User: A methionine near the end of this archaeal KEOPS complex Pcc1-like subunit sits ringed by a minibinder's side chains. What do edits to that binder do?

Target: MAGALEANSTIELTFRNFETARIVHDSLKPEELLPKGTRVEVKINLRKNNLSLDINAKDTAALRATINSFLRWVAVARDMTKV

Starting binder: EEEEEGERVFTAQLYLGPPDPEVAEIEREMLAEAFGPAAGKSYKPGSSEPVPVRIKVRNVPPPPPPPPPLYSRRERRRRLRRIIRRALRLLRRR

Folding the sequences together gives this model.
Amino acid sequence: MAGALEANSTIELTFRNFETARIVHDSLKPEELLPKGTRVEVKINLRKNNLSLDINAKDTAALRATINSFLRWVAVARDMTKV
Amino acid sequence: EEEEEGERVFTAQLYLGPPDPEVAEIEREMLAEAFGPAAGKSYKPGSSEPVPVRIKVRNVPPPPPPPPPLYSRRERRRRLRRIIRRALRLLRRR
Repeated sequence: MAGALEANSTIELTFRNFETARIVHDSLKPEELLPKGTRVEVKINLRKNNLSLDINAKDTAALRATINSFLRWVAVARDMTKV
Repeated sequence: EEEEEGERVFTAQLYLGPPDPEVAEIEREMLAEAFGPAAGKSYKPGSSEPVPVRIKVRNVPPPPPPPPPLYSRRERRRRLRRIIRRALRLLRRR
């Protein structure tokens, strides 16, 4: 069957404190809702000061691109907390 | 570093080098809008402190060629702006 999700990754990020982790999580959580037809599924979870990204992608190229994008967005959101 | 069944685990520190000039411009614009021009001018993009990251990869097929971008440049800018706006609003509400 075409379109099966075949590559996955779990990314865990540990922040210095809960407030930072919460702001990053809340900033990115809506981006979990991807348009239909996207080759990727992402779930974003927060537990204390740990942010978890569960990524399932059609292939490793999509997985790598998604990891890169979301890690960039995490860093950007974290940078905003420094203002 | 631990390895779980059927997984390869990588441990790293997340840091960013300087972003594309377009990304840096967007960051400065939105900081200036939210907190005034001084905030935008003092912001140094790409200098985030390292964040400890643990990456687990499962069921990986053969190594792929380098991927094309998932989204257009315009769509990536829209997502970036939404993320920054939400972060700044959360900061202003605490």

Advisor: That is the target's Met80, on a helical face beside a strand that pairs with the binder. All structures and binding effects here are computed, not measured in a laboratory.

User: If I try R54K/R94K in the binder, what would you anticipate?

Advisor: Essentially no predicted change. Both stay positive: strand position 54 keeps its backbone hydrogen bond with target Glu12, and terminal position 94 its salt bridge with target Glu19.

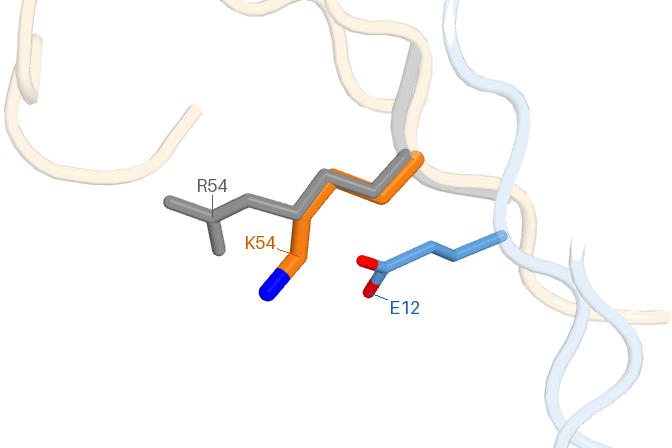
R54K beside Glu12, with the old side chain gray, the new one orange and the target blue. Dashes in these pictures mark polar contacts in a single prediction; the text follows the consensus of the predictions, so the two can differ.

User: Should R79K/I83L be avoided?

Advisor: Not necessarily; the prediction is neutral. On the binder's last helix, Lys79 keeps the salt bridge to target Glu31, though binder Arg82 loses its own. Leu83 stays against target Trp73, trading Glu31 for Ser27, Leu28 and Val76.

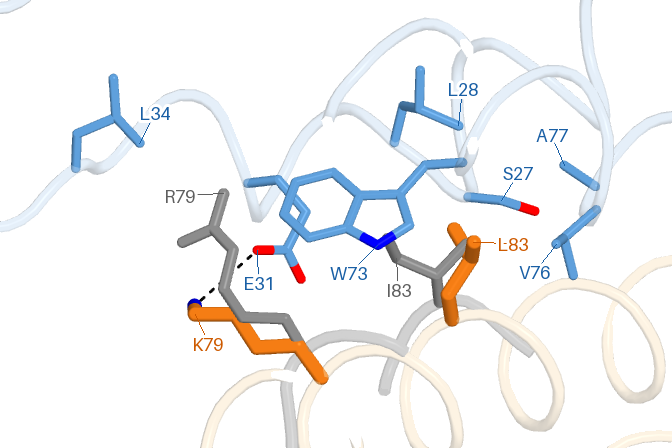
R79K/I83L near target Ser27, Leu28, Glu31 and Trp73.

User: So if I introduce Y43H/A87S, does binding go down?

Advisor: No, it is predicted to hold steady. The binder's loop tyrosine hydrogen-bonds to target Asp79 and leans on Met80, while histidine only grazes them. Ser87, like alanine, bonds to target Ser27 and touches Met80.

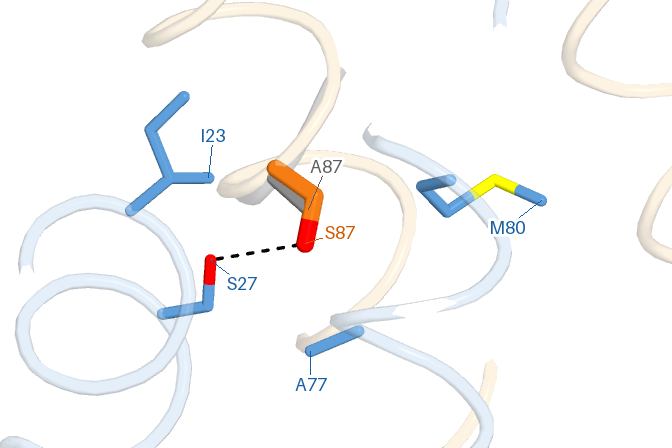
A87S near target Ser27 and Met80.

User: What would you expect from N59K/P64T?

Advisor: About the same modelled binding. These loop positions start with little contact. Lys59 reaches target Glu6 and Thr64 makes a backbone hydrogen bond to target Arg64, without evident benefit.

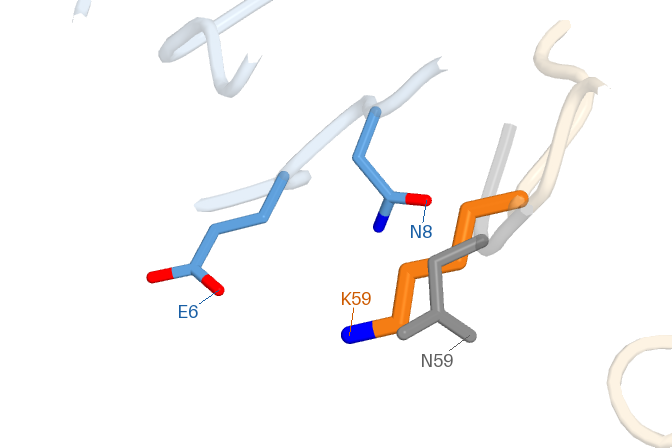
N59K beside target Glu6 and Asn8.

User: Is Y43F/L88Y one to avoid?

Advisor: Not especially; it is computed to be neutral. Lacking a hydroxyl, Phe43 loses the bond to target Asp79 and shifts from Met80 to Val83. Helix residue Tyr88 keeps leucine's contact with target Met80 and adds Val83.

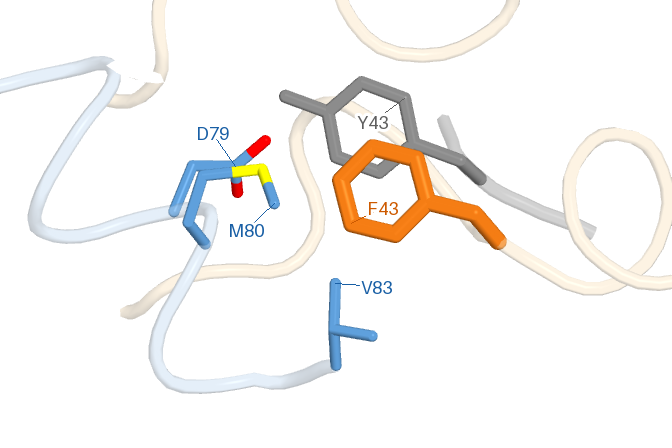
Y43F near target Asp79, Met80 and Val83.

User: Does binding drop with Y43F/R82E?

Advisor: No, the prediction stays level. Phe43 lies against target Asp79, Met80 and Val83, while reversing the charge at binder position 82 removes a salt bridge to target Glu31. Both that bridge and the tyrosine's hydrogen bond seem dispensable.

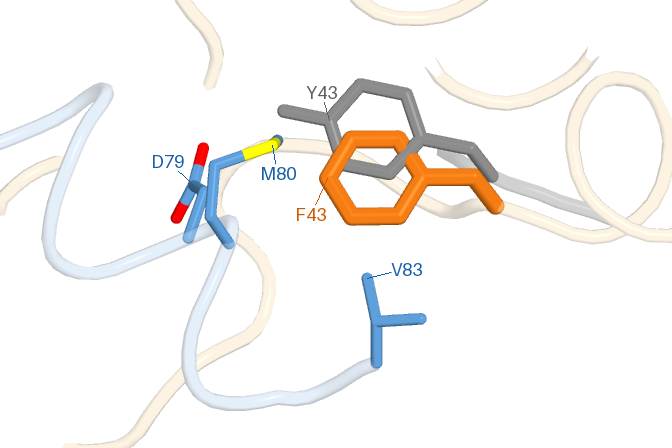
Y43F alongside target Asp79, Met80 and Val83.

User: What do you anticipate for V53I/R54K?

Advisor: Little predicted difference. Within the binder's pairing strand, the slightly larger Ile53 meets target Leu13 as valine does, and Lys54 keeps the backbone bond to target Glu12.

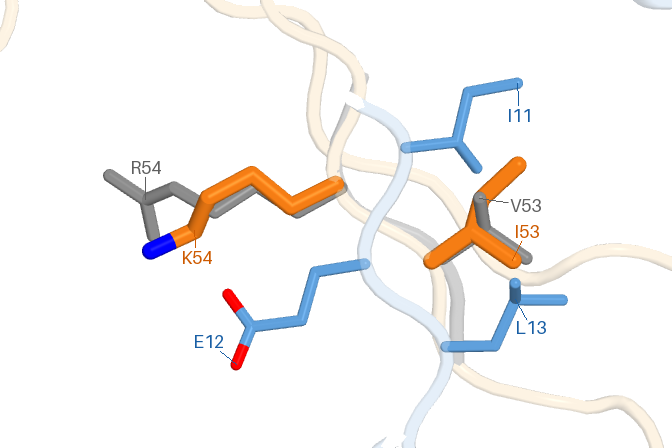
V53I/R54K opposite target Ile11, Glu12 and Leu13.

User: Should R54K alone be avoided?

Advisor: There is no need; it is modelled as neutral. The bond to target Glu12 uses main-chain atoms, which lysine supplies equally well. The starting binder remains the best design so far.

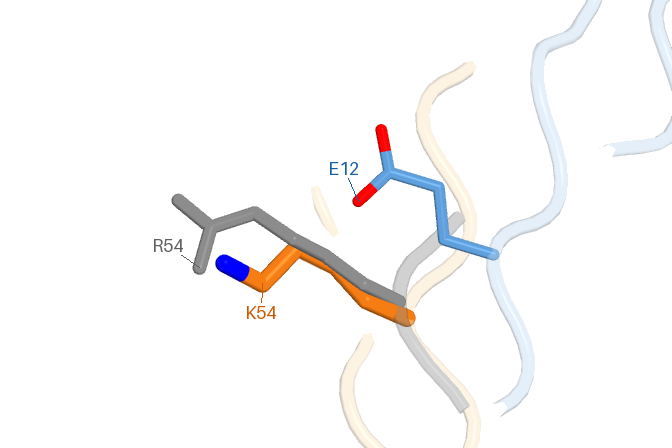
R54K beside target Glu12.

User: If I introduce E27A, does binding go down?

Advisor: No, it is predicted to go up, making this the best design so far. Glu27, in the binder's first helix, lies against target Met80; alanine only brushes Met80 and Val76. Removing a charge from this greasy patch probably helps. Binder Leu16 and Gly17 also gain contacts with target Arg78.

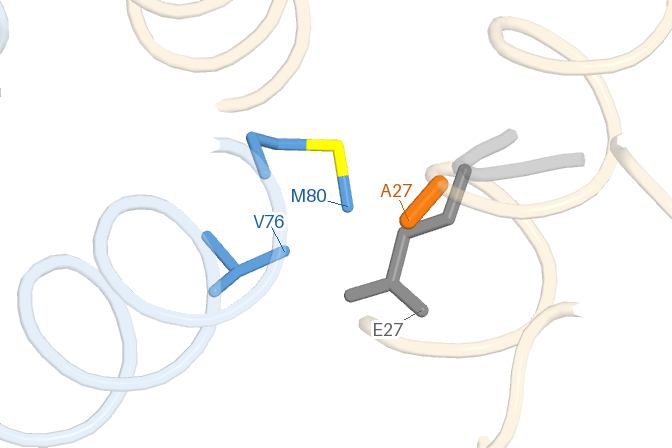
E27A near target Val76 and Met80.

User: With that carried forward, what would R54K do?

Advisor: Essentially nothing to predicted binding. The backbone bond to target Glu12 persists, and the binder keeps arginine.

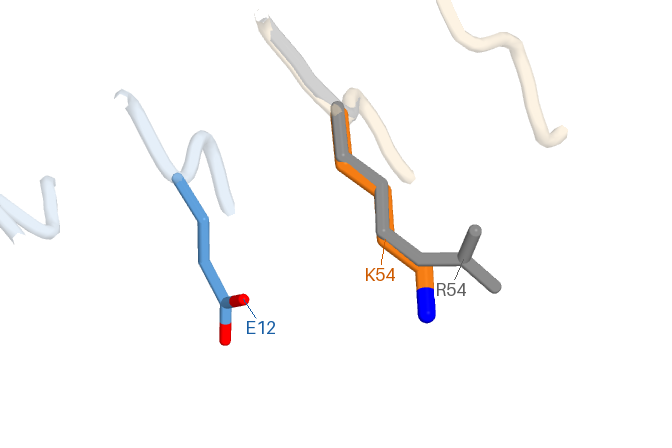
R54K opposite target Glu12.

User: Should I steer clear of F10Y/K56R?

Advisor: Not necessarily; the pair is computed to be neutral. Binder strand position 10 has no stable target contact with either ring, and Arg56 preserves lysine's backbone bonds to target Ser9 and Thr10.

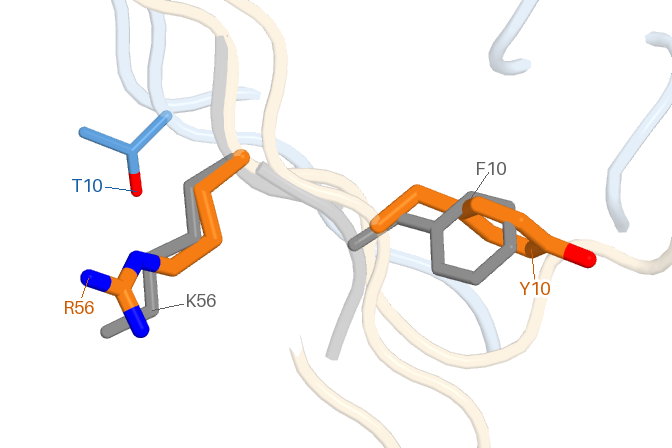
F10Y/K56R, with target Thr10.

User: Does V51Y lower binding?

Advisor: Yes, predicted binding falls sharply. Val51, just before the binder's pairing strand, nestles against target Leu13 and Phe15. Tyrosine may be too bulky there, but its design yields no reliable bound structure, so its contacts are unknown.

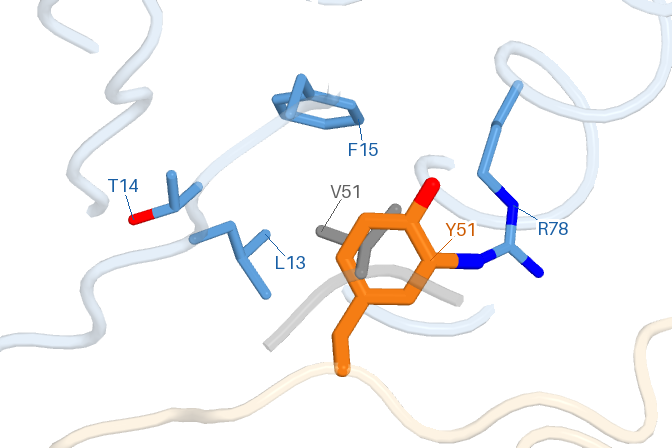
V51Y near target Leu13, Phe15 and Arg78.

User: What outcome would you anticipate for P52L/A87V?

Advisor: A predicted improvement, so both edits join the best design so far. Leu52 keeps proline's backbone pairing with target Thr14. Val87 gives up alanine's backbone bond to target Ser27 but touches Ala77 as well as Met80. Fuller hydrophobic packing or a more regular strand could explain the gain; the edits are not tested separately.

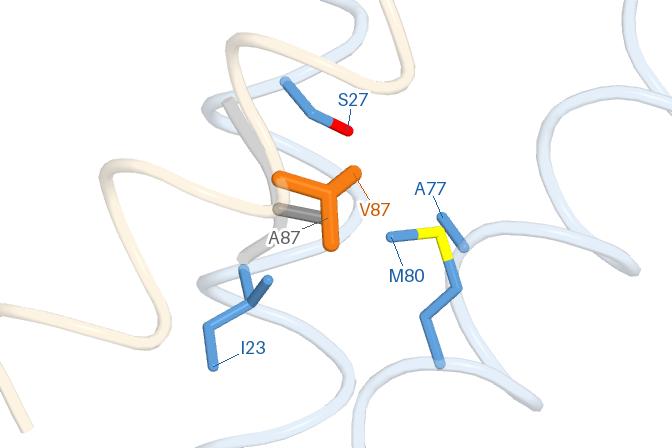
A87V among target Ile23, Ser27, Ala77 and Met80.

User: Should V23W/P67G be avoided?

Advisor: No, it boosts modelled binding and becomes the best design so far. In the binder's first helix, Trp23 adds target Trp73 to valine's contacts with Arg72 and Val76. Gly67 loses proline's contacts with target Ala61 and Arg64, while binder Pro61 gains Ala7, Asp59 and Leu63 as partners. Either the larger ring or a more flexible loop might be responsible.

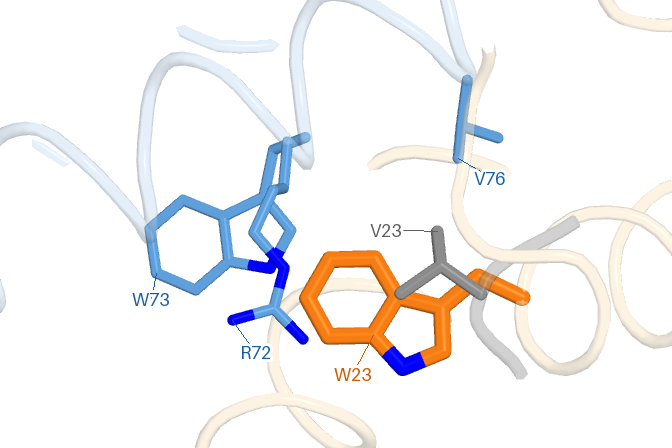
V23W against target Arg72, Trp73 and Val76.

User: So if I add Y43W/L80Y, does binding go down?

Advisor: Yes, the predicted drop is large. Trp43 loses tyrosine's contacts with target Met80 and Val83 and scarcely reaches Asp79. On the binder's last helix, Tyr80 keeps leucine's contact with target Trp73 but loses Val76. Binder Leu16 and Gly17 also lose backbone bonds to target Arg78. The larger rings may fit poorly, though neither can be blamed alone.

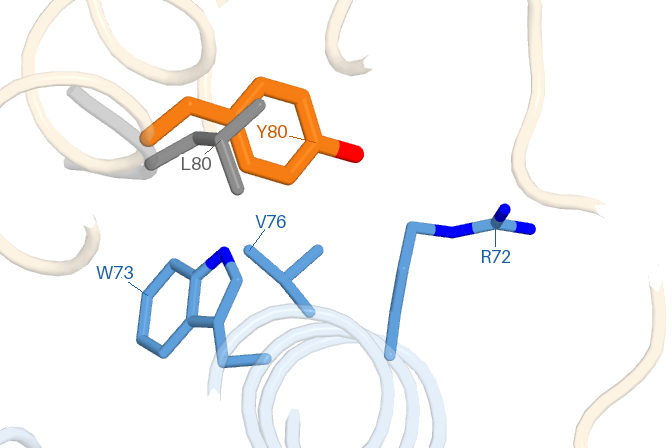
L80Y near target Arg72, Trp73 and Val76.

User: What would you expect from W23A?

Advisor: Essentially no computed change, and tryptophan stays. Alanine touches only target Arg72, losing Trp73 and Val76. The ring therefore seems unnecessary, and the earlier gain may owe more to Gly67 or to removing valine.

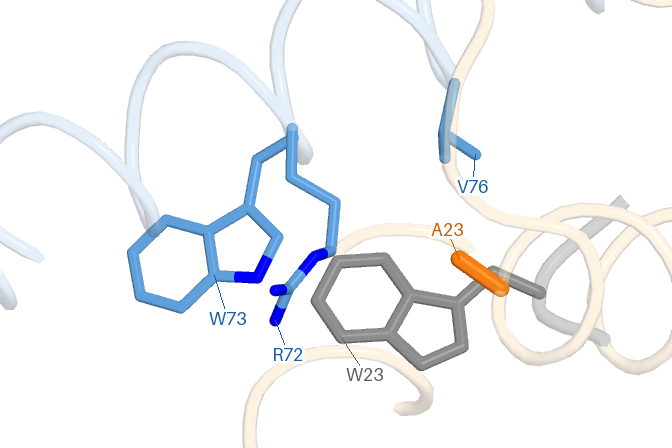
W23A near target Arg72, Trp73 and Val76.

User: Is P65L/P69D best avoided?

Advisor: Not necessarily; it is predicted to be neutral. Neither proline in this binder loop has a lasting target contact. Leu65 merely skims target Asp59, and Asp69 finds no steady partner.

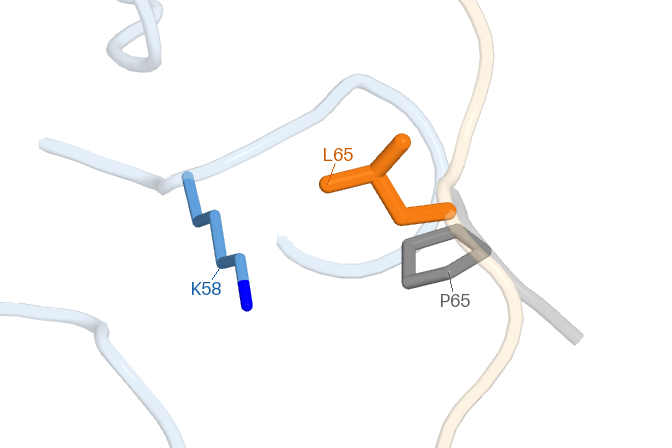
P65L near target Lys58.

User: Does binding go down with A27L/P68Q?

Advisor: Yes, it drops in the prediction. Leu27 adds target Val76 to alanine's contact with Met80, but binder Leu31 and Tyr43 lose Met80, which suggests crowding. Loop position 68 only grazes target Arg39 either way, though losing its proline could also matter.

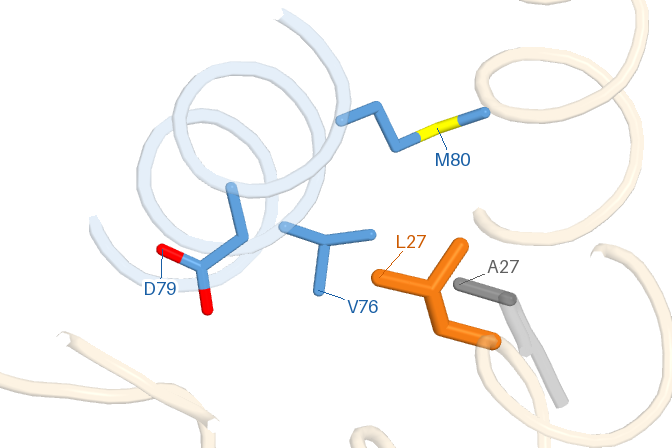
A27L near target Val76, Asp79 and Met80.

User: What do you anticipate for F10Y alone?

Advisor: A predicted decline, although it was neutral alongside K56R in an earlier binder. Neither ring makes steady target contact, so direct contacts do not explain it. The effect may be indirect, as binder Leu16 and Gly17 lose contacts with target Arg78.

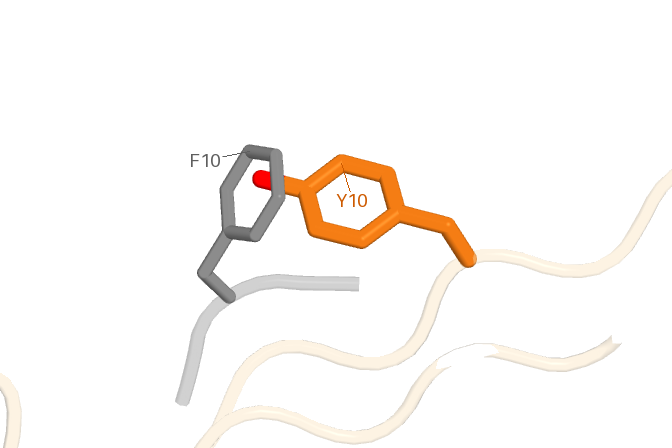
F10Y, with the old binder laid onto the new pose and no target residue close enough to draw.

User: Which design is best overall, and what does this target want?

Advisor: The best carries V23W/E27A/P52L/P67G/A87V. It is predicted to bind far better than the start, with a confidently modelled interface.

Final binder: EEEEEGERVFTAQLYLGPPDPEWAEIAREMLAEAFGPAAGKSYKPGSSEPVLVRIKVRNVPPPPPPGPPLYSRRERRRRLRRIIRRVLRLLRRR

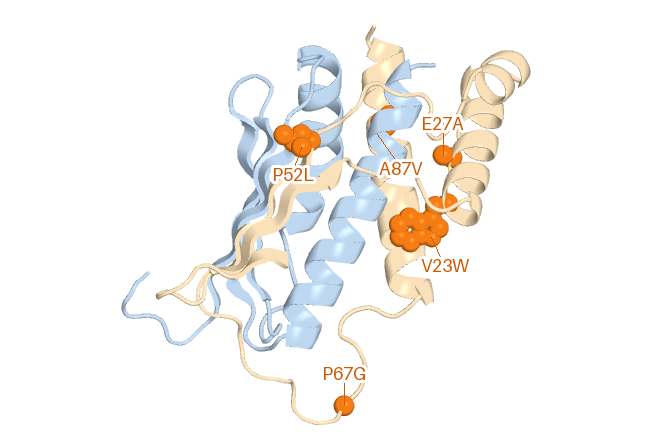
The whole final complex, with the target pale blue, the binder pale orange and the changed side chains as orange spheres.

The predictions favor hydrophobic cover for the target's Trp73, Val76 and Met80, supplied by binder Leu31, Tyr43, Leu80, Ile83, Ile84, Val87 and Leu88. Binder position 27 does best small and uncharged, position 43 accepts tyrosine, phenylalanine or histidine, and position 23 takes tryptophan or alanine.

They also favor backbone pairing from binder positions 52, 54, 56 and 58 to target Thr14, Glu12, Thr10 and Asn8, with compact hydrophobic residues at binder positions 51 and 53 against target Leu13. Conservative swaps along that strand and in the binder's salt bridges make little predicted difference. Binder Leu16 and Gly17 hold target Arg78, a grip that weakens in two of the poorer designs.

The predictions argue against glutamate at binder position 27, tyrosine at 51, tyrosine alone at 10, and the pairs Y43W/L80Y and A27L/P68Q.